Engineer: The target is a nitrite/sulphite reductase 4Fe-4S domain-containing protein from Bacillota: MNMHAYLGGKMKTSVIIHGLHNEFSLDQMKACISLAEKYGGSFRHVVTGIQITGIDKDDKEALIAELPDGVTTVIHRGVNSLIACVGKGKCKNGQMETAELADYIERKHYGRKTSHKCKIGISGCGRNCPDSMVKDIAFIGTSQGFMLAVGGNTGMRPEAGKILMRKLSVEQAKKAADILIDWYAENGEPKERMGKLLERLGNPLENKTL

The starting antibody Fv, numbered sequentially along each chain, is: VH: QVQLKESGPGLVAPSQSLSITCTVSGFSLTEYNVNWVRQPPGKGLEWLGMILGGGITAYNSALKSRLSISKDNSKSQVFLKMNSLHTDDTARYYCARANGFILAYWGQGTTLTVSS VL: DIQMTQSPASLSASVGETVTITCRASGNINENLAWYQQKQGKSPQLLVYYADLLADGVPSRFSGSGSGTQYSLKINSLQPEDFGSYYCQHISRAPWTFGGGTKLEIK

Modelled complex:
Amino acid sequence: MNMHAYLGGKMKTSVIIHGLHNEFSLDQMKACISLAEKYGGSFRHVVTGIQITGIDKDDKEALIAELPDGVTTVIHRGVNSLIACVGKGKCKNGQMETAELADYIERKHYGRKTSHKCKIGISGCGRNCPDSMVKDIAFIGTSQGFMLAVGGNTGMRPEAGKILMRKLSVEQAKKAADILIDWYAENGEPKERMGKLLERLGNPLENKTL
Amino acid sequence: QVQLKESGPGLVAPSQSLSITCTVSGFSLTEYNVNWVRQPPGKGLEWLGMILGGGITAYNSALKSRLSISKDNSKSQVFLKMNSLHTDDTARYYCARANGFILAYWGQGTTLTVSS
Amino acid sequence: DIQMTQSPASLSASVGETVTITCRASGNINENLAWYQQKQGKSPQLLVYYADLLADGVPSRFSGSGSGTQYSLKINSLQPEDFGSYYCQHISRAPWTFGGGTKLEIK
Repeated sequence: MNMHAYLGGKMKTSVIIHGLHNEFSLDQMKACISLAEKYGGSFRHVVTGIQITGIDKDDKEALIAELPDGVTTVIHRGVNSLIACVGKGKCKNGQMETAELADYIERKHYGRKTSHKCKIGISGCGRNCPDSMVKDIAFIGTSQGFMLAVGGNTGMRPEAGKILMRKLSVEQAKKAADILIDWYAENGEPKERMGKLLERLGNPLENKTL
Repeated sequence: QVQLKESGPGLVAPSQSLSITCTVSGFSLTEYNVNWVRQPPGKGLEWLGMILGGGITAYNSALKSRLSISKDNSKSQVFLKMNSLHTDDTARYYCARANGFILAYWGQGTTLTVSS
Repeated sequence: DIQMTQSPASLSASVGETVTITCRASGNINENLAWYQQKQGKSPQLLVYYADLLADGVPSRFSGSGSGTQYSLKINSLQPEDFGSYYCQHISRAPWTFGGGTKLEIK
């Protein structure tokens, strides 16, 4: 066999899909299965979601455009992770409900481009099951409201988030998230994580009334 | 229920190497950080190092040249290895699961004696 | 690296008294501080996290406070079960160093 044909435009790639609150409805899953079949892909479970593998690189944008409502893709540089525990009402230890805040942030900010990744954690109590304190933005429920910390990471030198506010209502937490993510999107330099921006520019929430 | 249990050799000669195993249950090693802490007899707590859910490690600065932390997620085991043991390494060795970086769950510890 | 200086190293008190233990950090730790209790012959147990939040099951006679580089653990109306050793630990950035400890003994 002397065929050395180049398969240009047939390089394979993958897409990681993400359902709202890390959940997929049955209808969403059926739609994603149909998309995988249409583009010749298959599924793999990965840490950040479900991966559709083996698709033609040239088809990637078309597949993403056809994702059903409530299903997005994971992006490299941007708001690309939101983890929330089940919270008050579903967890015995929950001090704060998490679902409303998680839904707001995910619908408004998930997939927004930022200078580097932006990971967000929402814990219903101080047991901190989502490991929120190691994320760029952490909301941790207490009996008096959410505690807000910023700048955690698990890079080469692990660092806990810096506590910026306490006793936030859900509405105040939404406003804080908007300010932080907008600030990061506007001011981050290439490869700069939110914690480094906080060190460079100071606390964007200082003296703000939420 | 979250549980951690340390097991090790008990007695080791100077200049040899230590291997202590932390066997965990009630949580996934891919989701939580595990830390090692030691306590020499009659003395305080000394943080040794940790391994993150994703496998990144961090170590006590004074000991890092002699320490290695690894894990086997499928066996729910975390391993502490220490080379070039001295009698000063005699201590009770604990593993602990962190919530964030807070050591919320501790094992009962295992004693290592370094002696001729 | 951030070092924790804990004082006093030992403390004698009677049941019913109020005591305060302090920790000073060599740099700002932004309330990223935990307190642990270790009873004789037992593993440490978490008492306080993020400077002032009580762990589950910890009696309200314990309280933590502080900010920046200065932190305190206060125990009101000491009970017999409160005697033992107490440690602070910062969790700001690795390495996560402990204070030297305070041994609380019955007078």

All structures and outcomes here are computed predictions, not measurements.

Is the VH L52E/F101M variant an improvement over the starting design?

Analyst: No, it's a large predicted step backward. VH L52 lies against target T154, and VH F101 in CDR-H3 against V134, P158, E159 and A160. Adding charge and removing the ring may spoil that packing, but the variant's placement is too uncertain to tell.

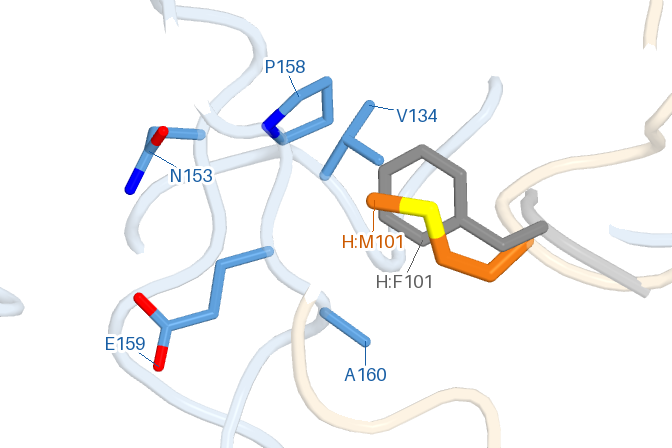
VH F101M near target V134, P158, E159 and A160, with the old side chain gray, the new one orange and target residues blue. Throughout, dashed lines are the polar contacts of just the one model drawn; the text follows the consensus of the predictions, so the two can differ.

Engineer: Any binding benefit from VH Y32N/F101Q/Y105D?

Analyst: None. It's a major predicted liability. VH Y32 only grazes target C129 and D131, while VH Y105 hydrogen-bonds to R127. No reliable complex emerges, though polar glutamine seems ill suited to the largely nonpolar site of VH F101.

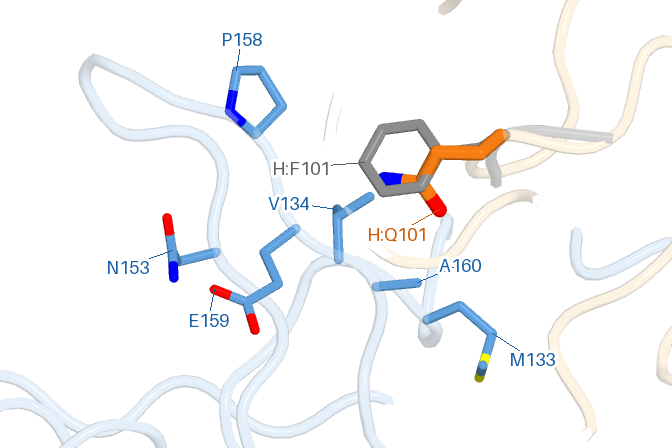
VH F101Q, overlaid on the earlier pose, near target V134, P158 and A160.

Engineer: Any binding penalty from VH I56K with VL I91L?

Analyst: Yes, a predicted penalty. VH I56 merely brushes target T154 and G155, and VL I91 brushes A160. Such light contacts don't explain it, and the new arrangement is uncertain.

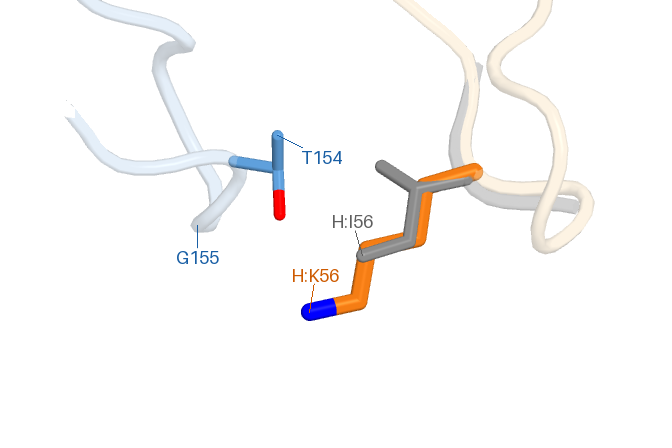
VH I56K near target T154 and G155.

Engineer: Does VL N30E/Y49G strengthen, weaken or preserve binding?

Analyst: It weakens it sharply, by this computed estimate, leaving no trustworthy pose. Glutamate might complement target K162, which VL N30 touches, but glycine removes the framework ring resting on target G126. Either change could be responsible.

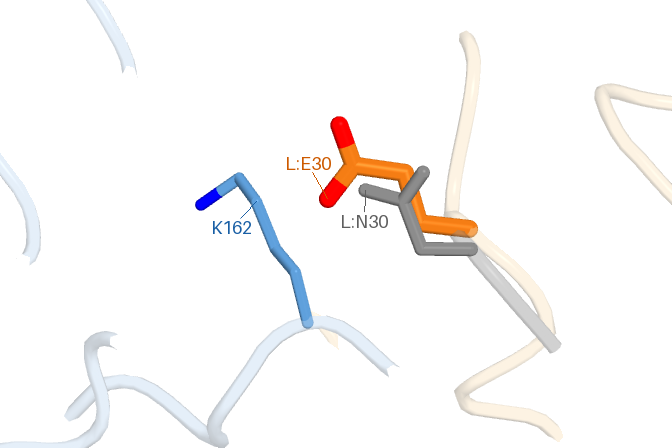
VL N30E, overlaid on the earlier pose, near target K162.

Engineer: Could VL N30L/N32M boost binding?

Analyst: No, predicted binding falls steeply, and the docking is unresolved. In CDR-L1, VL N32 hydrogen-bonds to the backbone of target G161. Methionine lacks the amide for that, which may matter more than leucine arriving beside target K162.

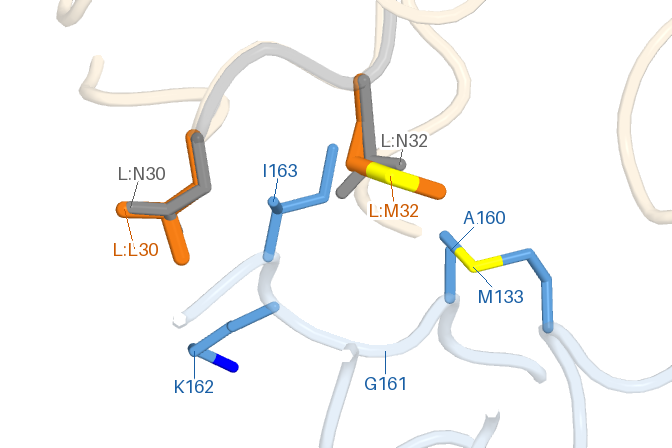
VL N30L/N32M, overlaid on the earlier pose, near target G161 and K162.

Engineer: Does VH Y32H/F101K improve on the incumbent?

Analyst: No, the prediction is far worse, with no dependable placement. Lysine would bring charge against target V134 and P158. Methionine, glutamine and lysine at VH 101 all accompany large losses, suggesting the ring matters, though none appears alone.

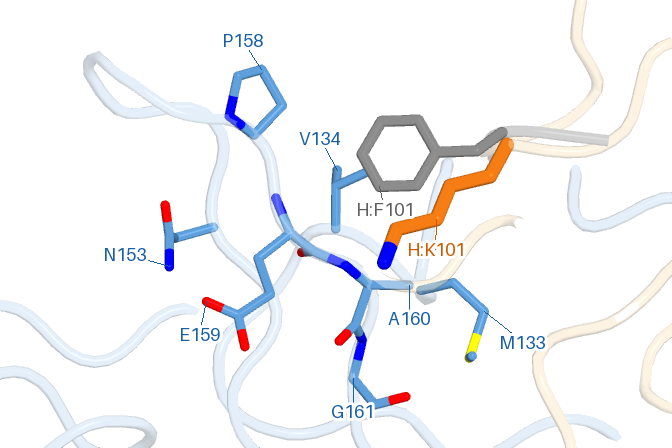
VH F101K, overlaid on the earlier pose, near target V134, P158 and E159.

Engineer: Any benefit from VH I56A with VL Y50R/L53I?

Analyst: None. It's a serious predicted liability. In CDR-L2, VL Y50 nestles against target M133, I140, M147 and I163, and VL L53 meets T142. Arginine plausibly suits neither that hydrophobic patch nor nearby target R166, but the new contacts are unknown.

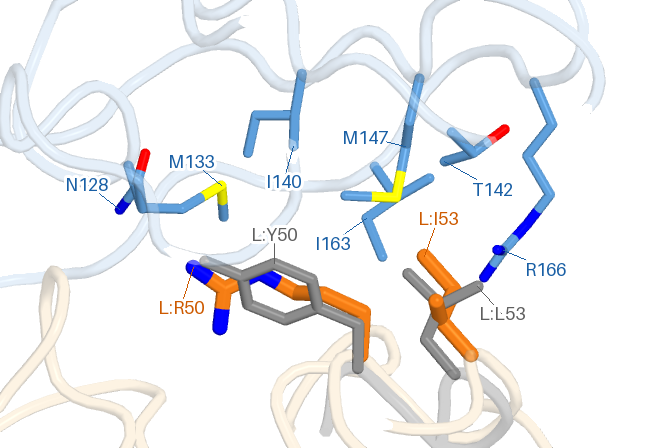
VL Y50R/L53I near target M133, I140, T142, M147, I163 and R166.

Engineer: Any penalty from VH E31K with VL D56E?

Analyst: Yes, a predicted penalty. VH E31 skims target D131, and VL D56 forms a salt bridge with R127. Both replacements look electrostatically reasonable, and without a credible pose the loss is unexplained.

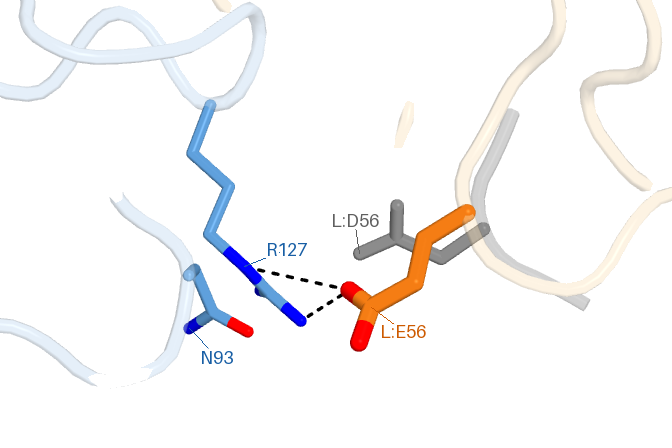
VL D56E near target N93 and R127.

Engineer: What's your best estimate for VL N30Y/S92A?

Analyst: Predicted binding strengthens greatly, making this the incumbent. VL Y30 keeps the contact with target K162 and adds a backbone-to-backbone hydrogen bond with I163, which VL E31 now touches too. VL A92 retains serine's backbone bond to target A160. VH L52 and N99 lose packing against target T154 and R127. The ring may settle CDR-L1 along the lysine, but neither change is isolated.

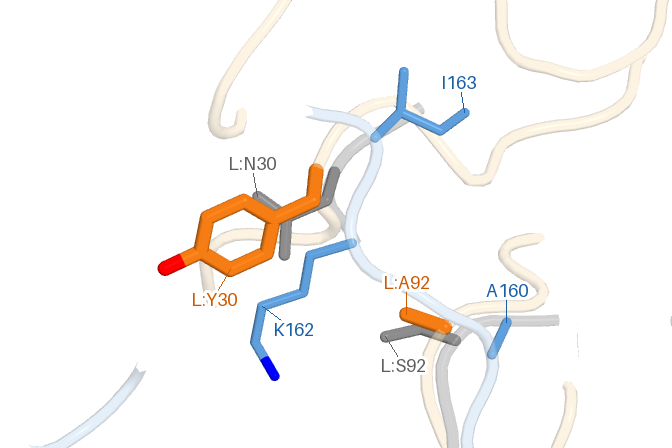
VL N30Y/S92A near target A160, K162 and I163.

Engineer: Could VL E31N/L53F boost binding?

Analyst: No, it is predicted to reduce binding severely. VL N31 still touches target I163 but loses the salt bridge to R166, perhaps being too short to bond there at all. VL F53 reaches beyond target T142 to G126 and M147, yet broader contact doesn't rescue the pair.

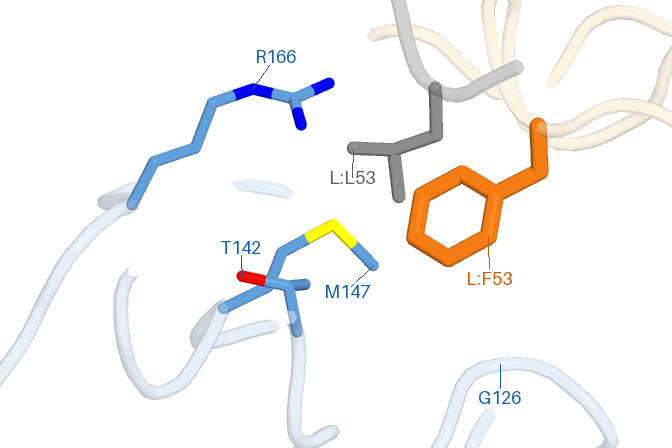
VL L53F near target G126, T142, M147 and R166.

Engineer: Is VH I56L with VL Y50L an improvement?

Analyst: No, it's a big predicted step backward, with the pose in doubt. VH I56 is peripheral, so I suspect VL Y50. Leucine is hydrophobic but may not cover target M133, M147 and I163 as a ring does.

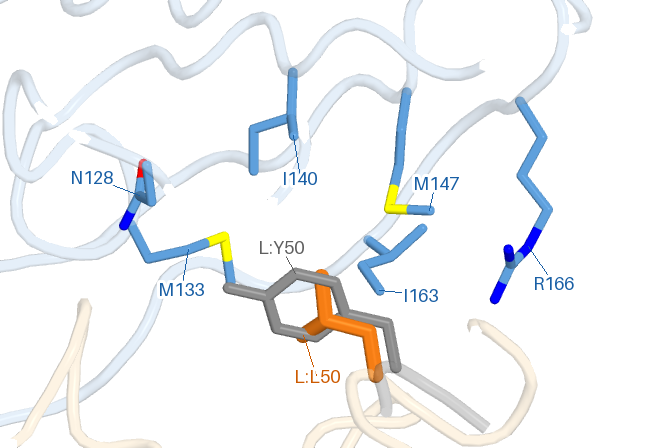
VL Y50L near target M133, I140, M147 and I163.

Engineer: Any benefit from VH G100N with VL E31Q?

Analyst: Yes, a predicted benefit, and both carry forward. Where glycine only grazed target N128 and D131, VH N100 fits against them and M133, hydrogen-bonding to D131 and the backbones of S132 and M133. A small amide suits such exposed polar groups. VL Q31 keeps target I163 and trades the R166 salt bridge for a hydrogen bond, while VH L52 regains T154.

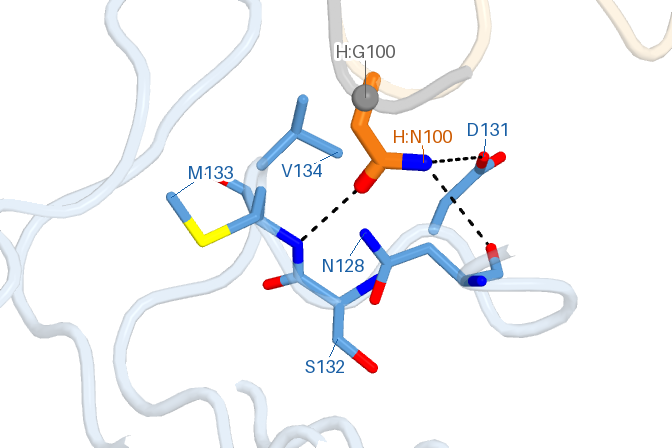
VH G100N near target N128, D131, S132 and M133.

Engineer: Any penalty from VH G53S with VL Q31E?

Analyst: None predicted, and no bonus either, so the incumbent stays. Neither residue at VH 53 steadily touches the target, and VL E31 restores the salt bridge to target R166. Glutamate and glutamine thus seem interchangeable, pointing to VH N100 for the previous gain.

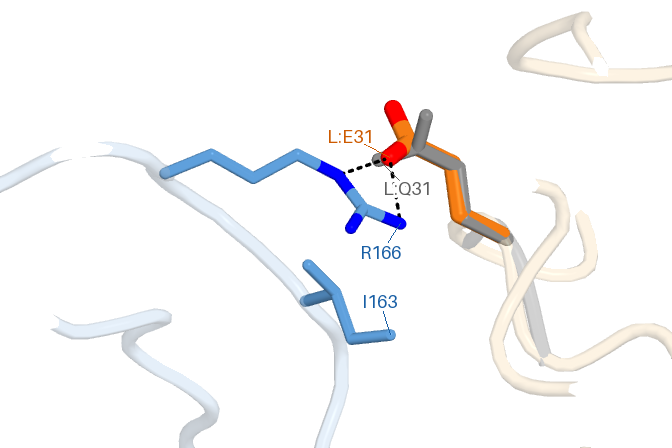
VL Q31E near target I163 and R166.

Engineer: Does VL L53T/D56S strengthen, weaken or preserve binding?

Analyst: It weakens it greatly, by this computed estimate. VL T53 gives up target T142 and hardly reaches R166. VL S56 loses the R127 salt bridge and has no lasting contact. Both losses plausibly loosen CDR-L2.

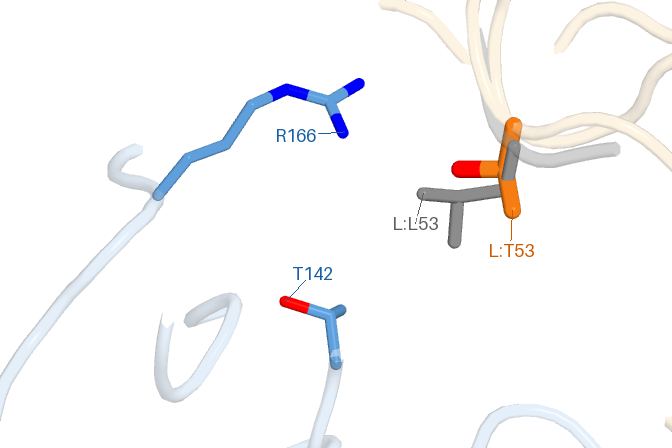
VL L53T near target T142 and R166.

Engineer: Could VL Y30E/N32R/D52Y boost binding?

Analyst: No, predicted binding drops heavily, with no convincing placement. The changes remove the ring beside target K162, the amide bonded to G161 and the acid paired with R166. Any could contribute.

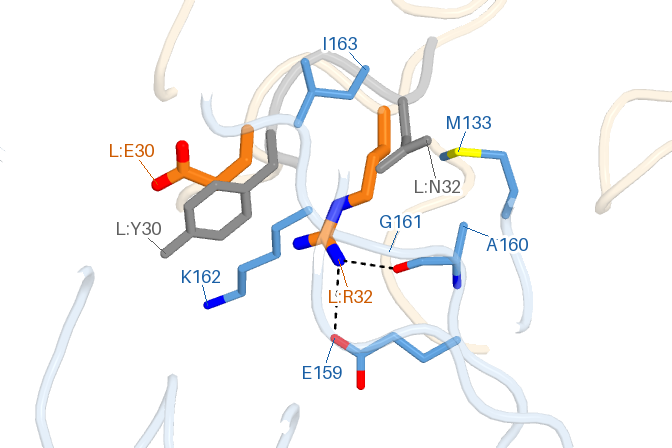
VL Y30E/N32R near target G161, K162 and I163.

Engineer: Is VH N99K/A104D with VL W96L an improvement?

Analyst: Yes, a predicted improvement, and it becomes the incumbent. VH N99 only brushed target R127, whereas K99 lies against C129 and forms a salt bridge with D131. VH 104 makes no steady contact either way. VL L96 loses tryptophan's contact with target P158, but VH L52 picks it up, and VH I56 meets G155. VL R93 loses packing against target R157 and salt bridges to E159 and E199. The new charge pair may outweigh those losses, though it isn't isolated.

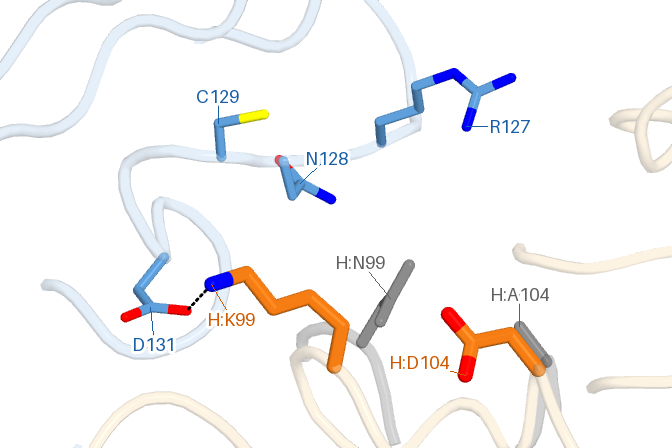
VH N99K/A104D near target R127, C129 and D131.

Engineer: Which design is best overall?

Analyst: That last one, with a confidently modelled interface and far better predicted binding than the start. It carries VH N99K/G100N/A104D and VL N30Y/E31Q/S92A/W96L: VH: QVQLKESGPGLVAPSQSLSITCTVSGFSLTEYNVNWVRQPPGKGLEWLGMILGGGITAYNSALKSRLSISKDNSKSQVFLKMNSLHTDDTARYYCARAKNFILDYWGQGTTLTVSS VL: DIQMTQSPASLSASVGETVTITCRASGNIYQNLAWYQQKQGKSPQLLVYYADLLADGVPSRFSGSGSGTQYSLKINSLQPEDFGSYYCQHIARAPLTFGGGTKLEIK

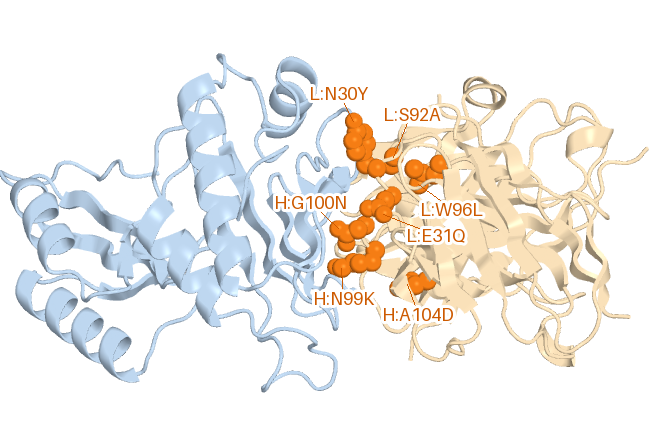
The final complex, target pale blue and binder pale orange, with side chains that differ from the start as orange spheres.

Engineer: What does this target want from a binder?

Analyst: The predictions favor aromatic rings at VH 101 against target V134 and P158, at VL 50 against M133, M147 and I163, and at VL 30 along K162. VL Y49 and L53 add packing at target G126 and T142.

Around those, they favor matched polar groups: VH K99 and N100 at target D131, VL N32 at the G161 backbone, and VL D52 and D56 at R166 and R127. VL 31 takes glutamate or glutamine, both long enough to bond with target R166.

They argue against replacing those rings, putting charge on the hydrophobic patches or removing the acids facing the arginines. Because the changes come in groups, these individual preferences remain inferences.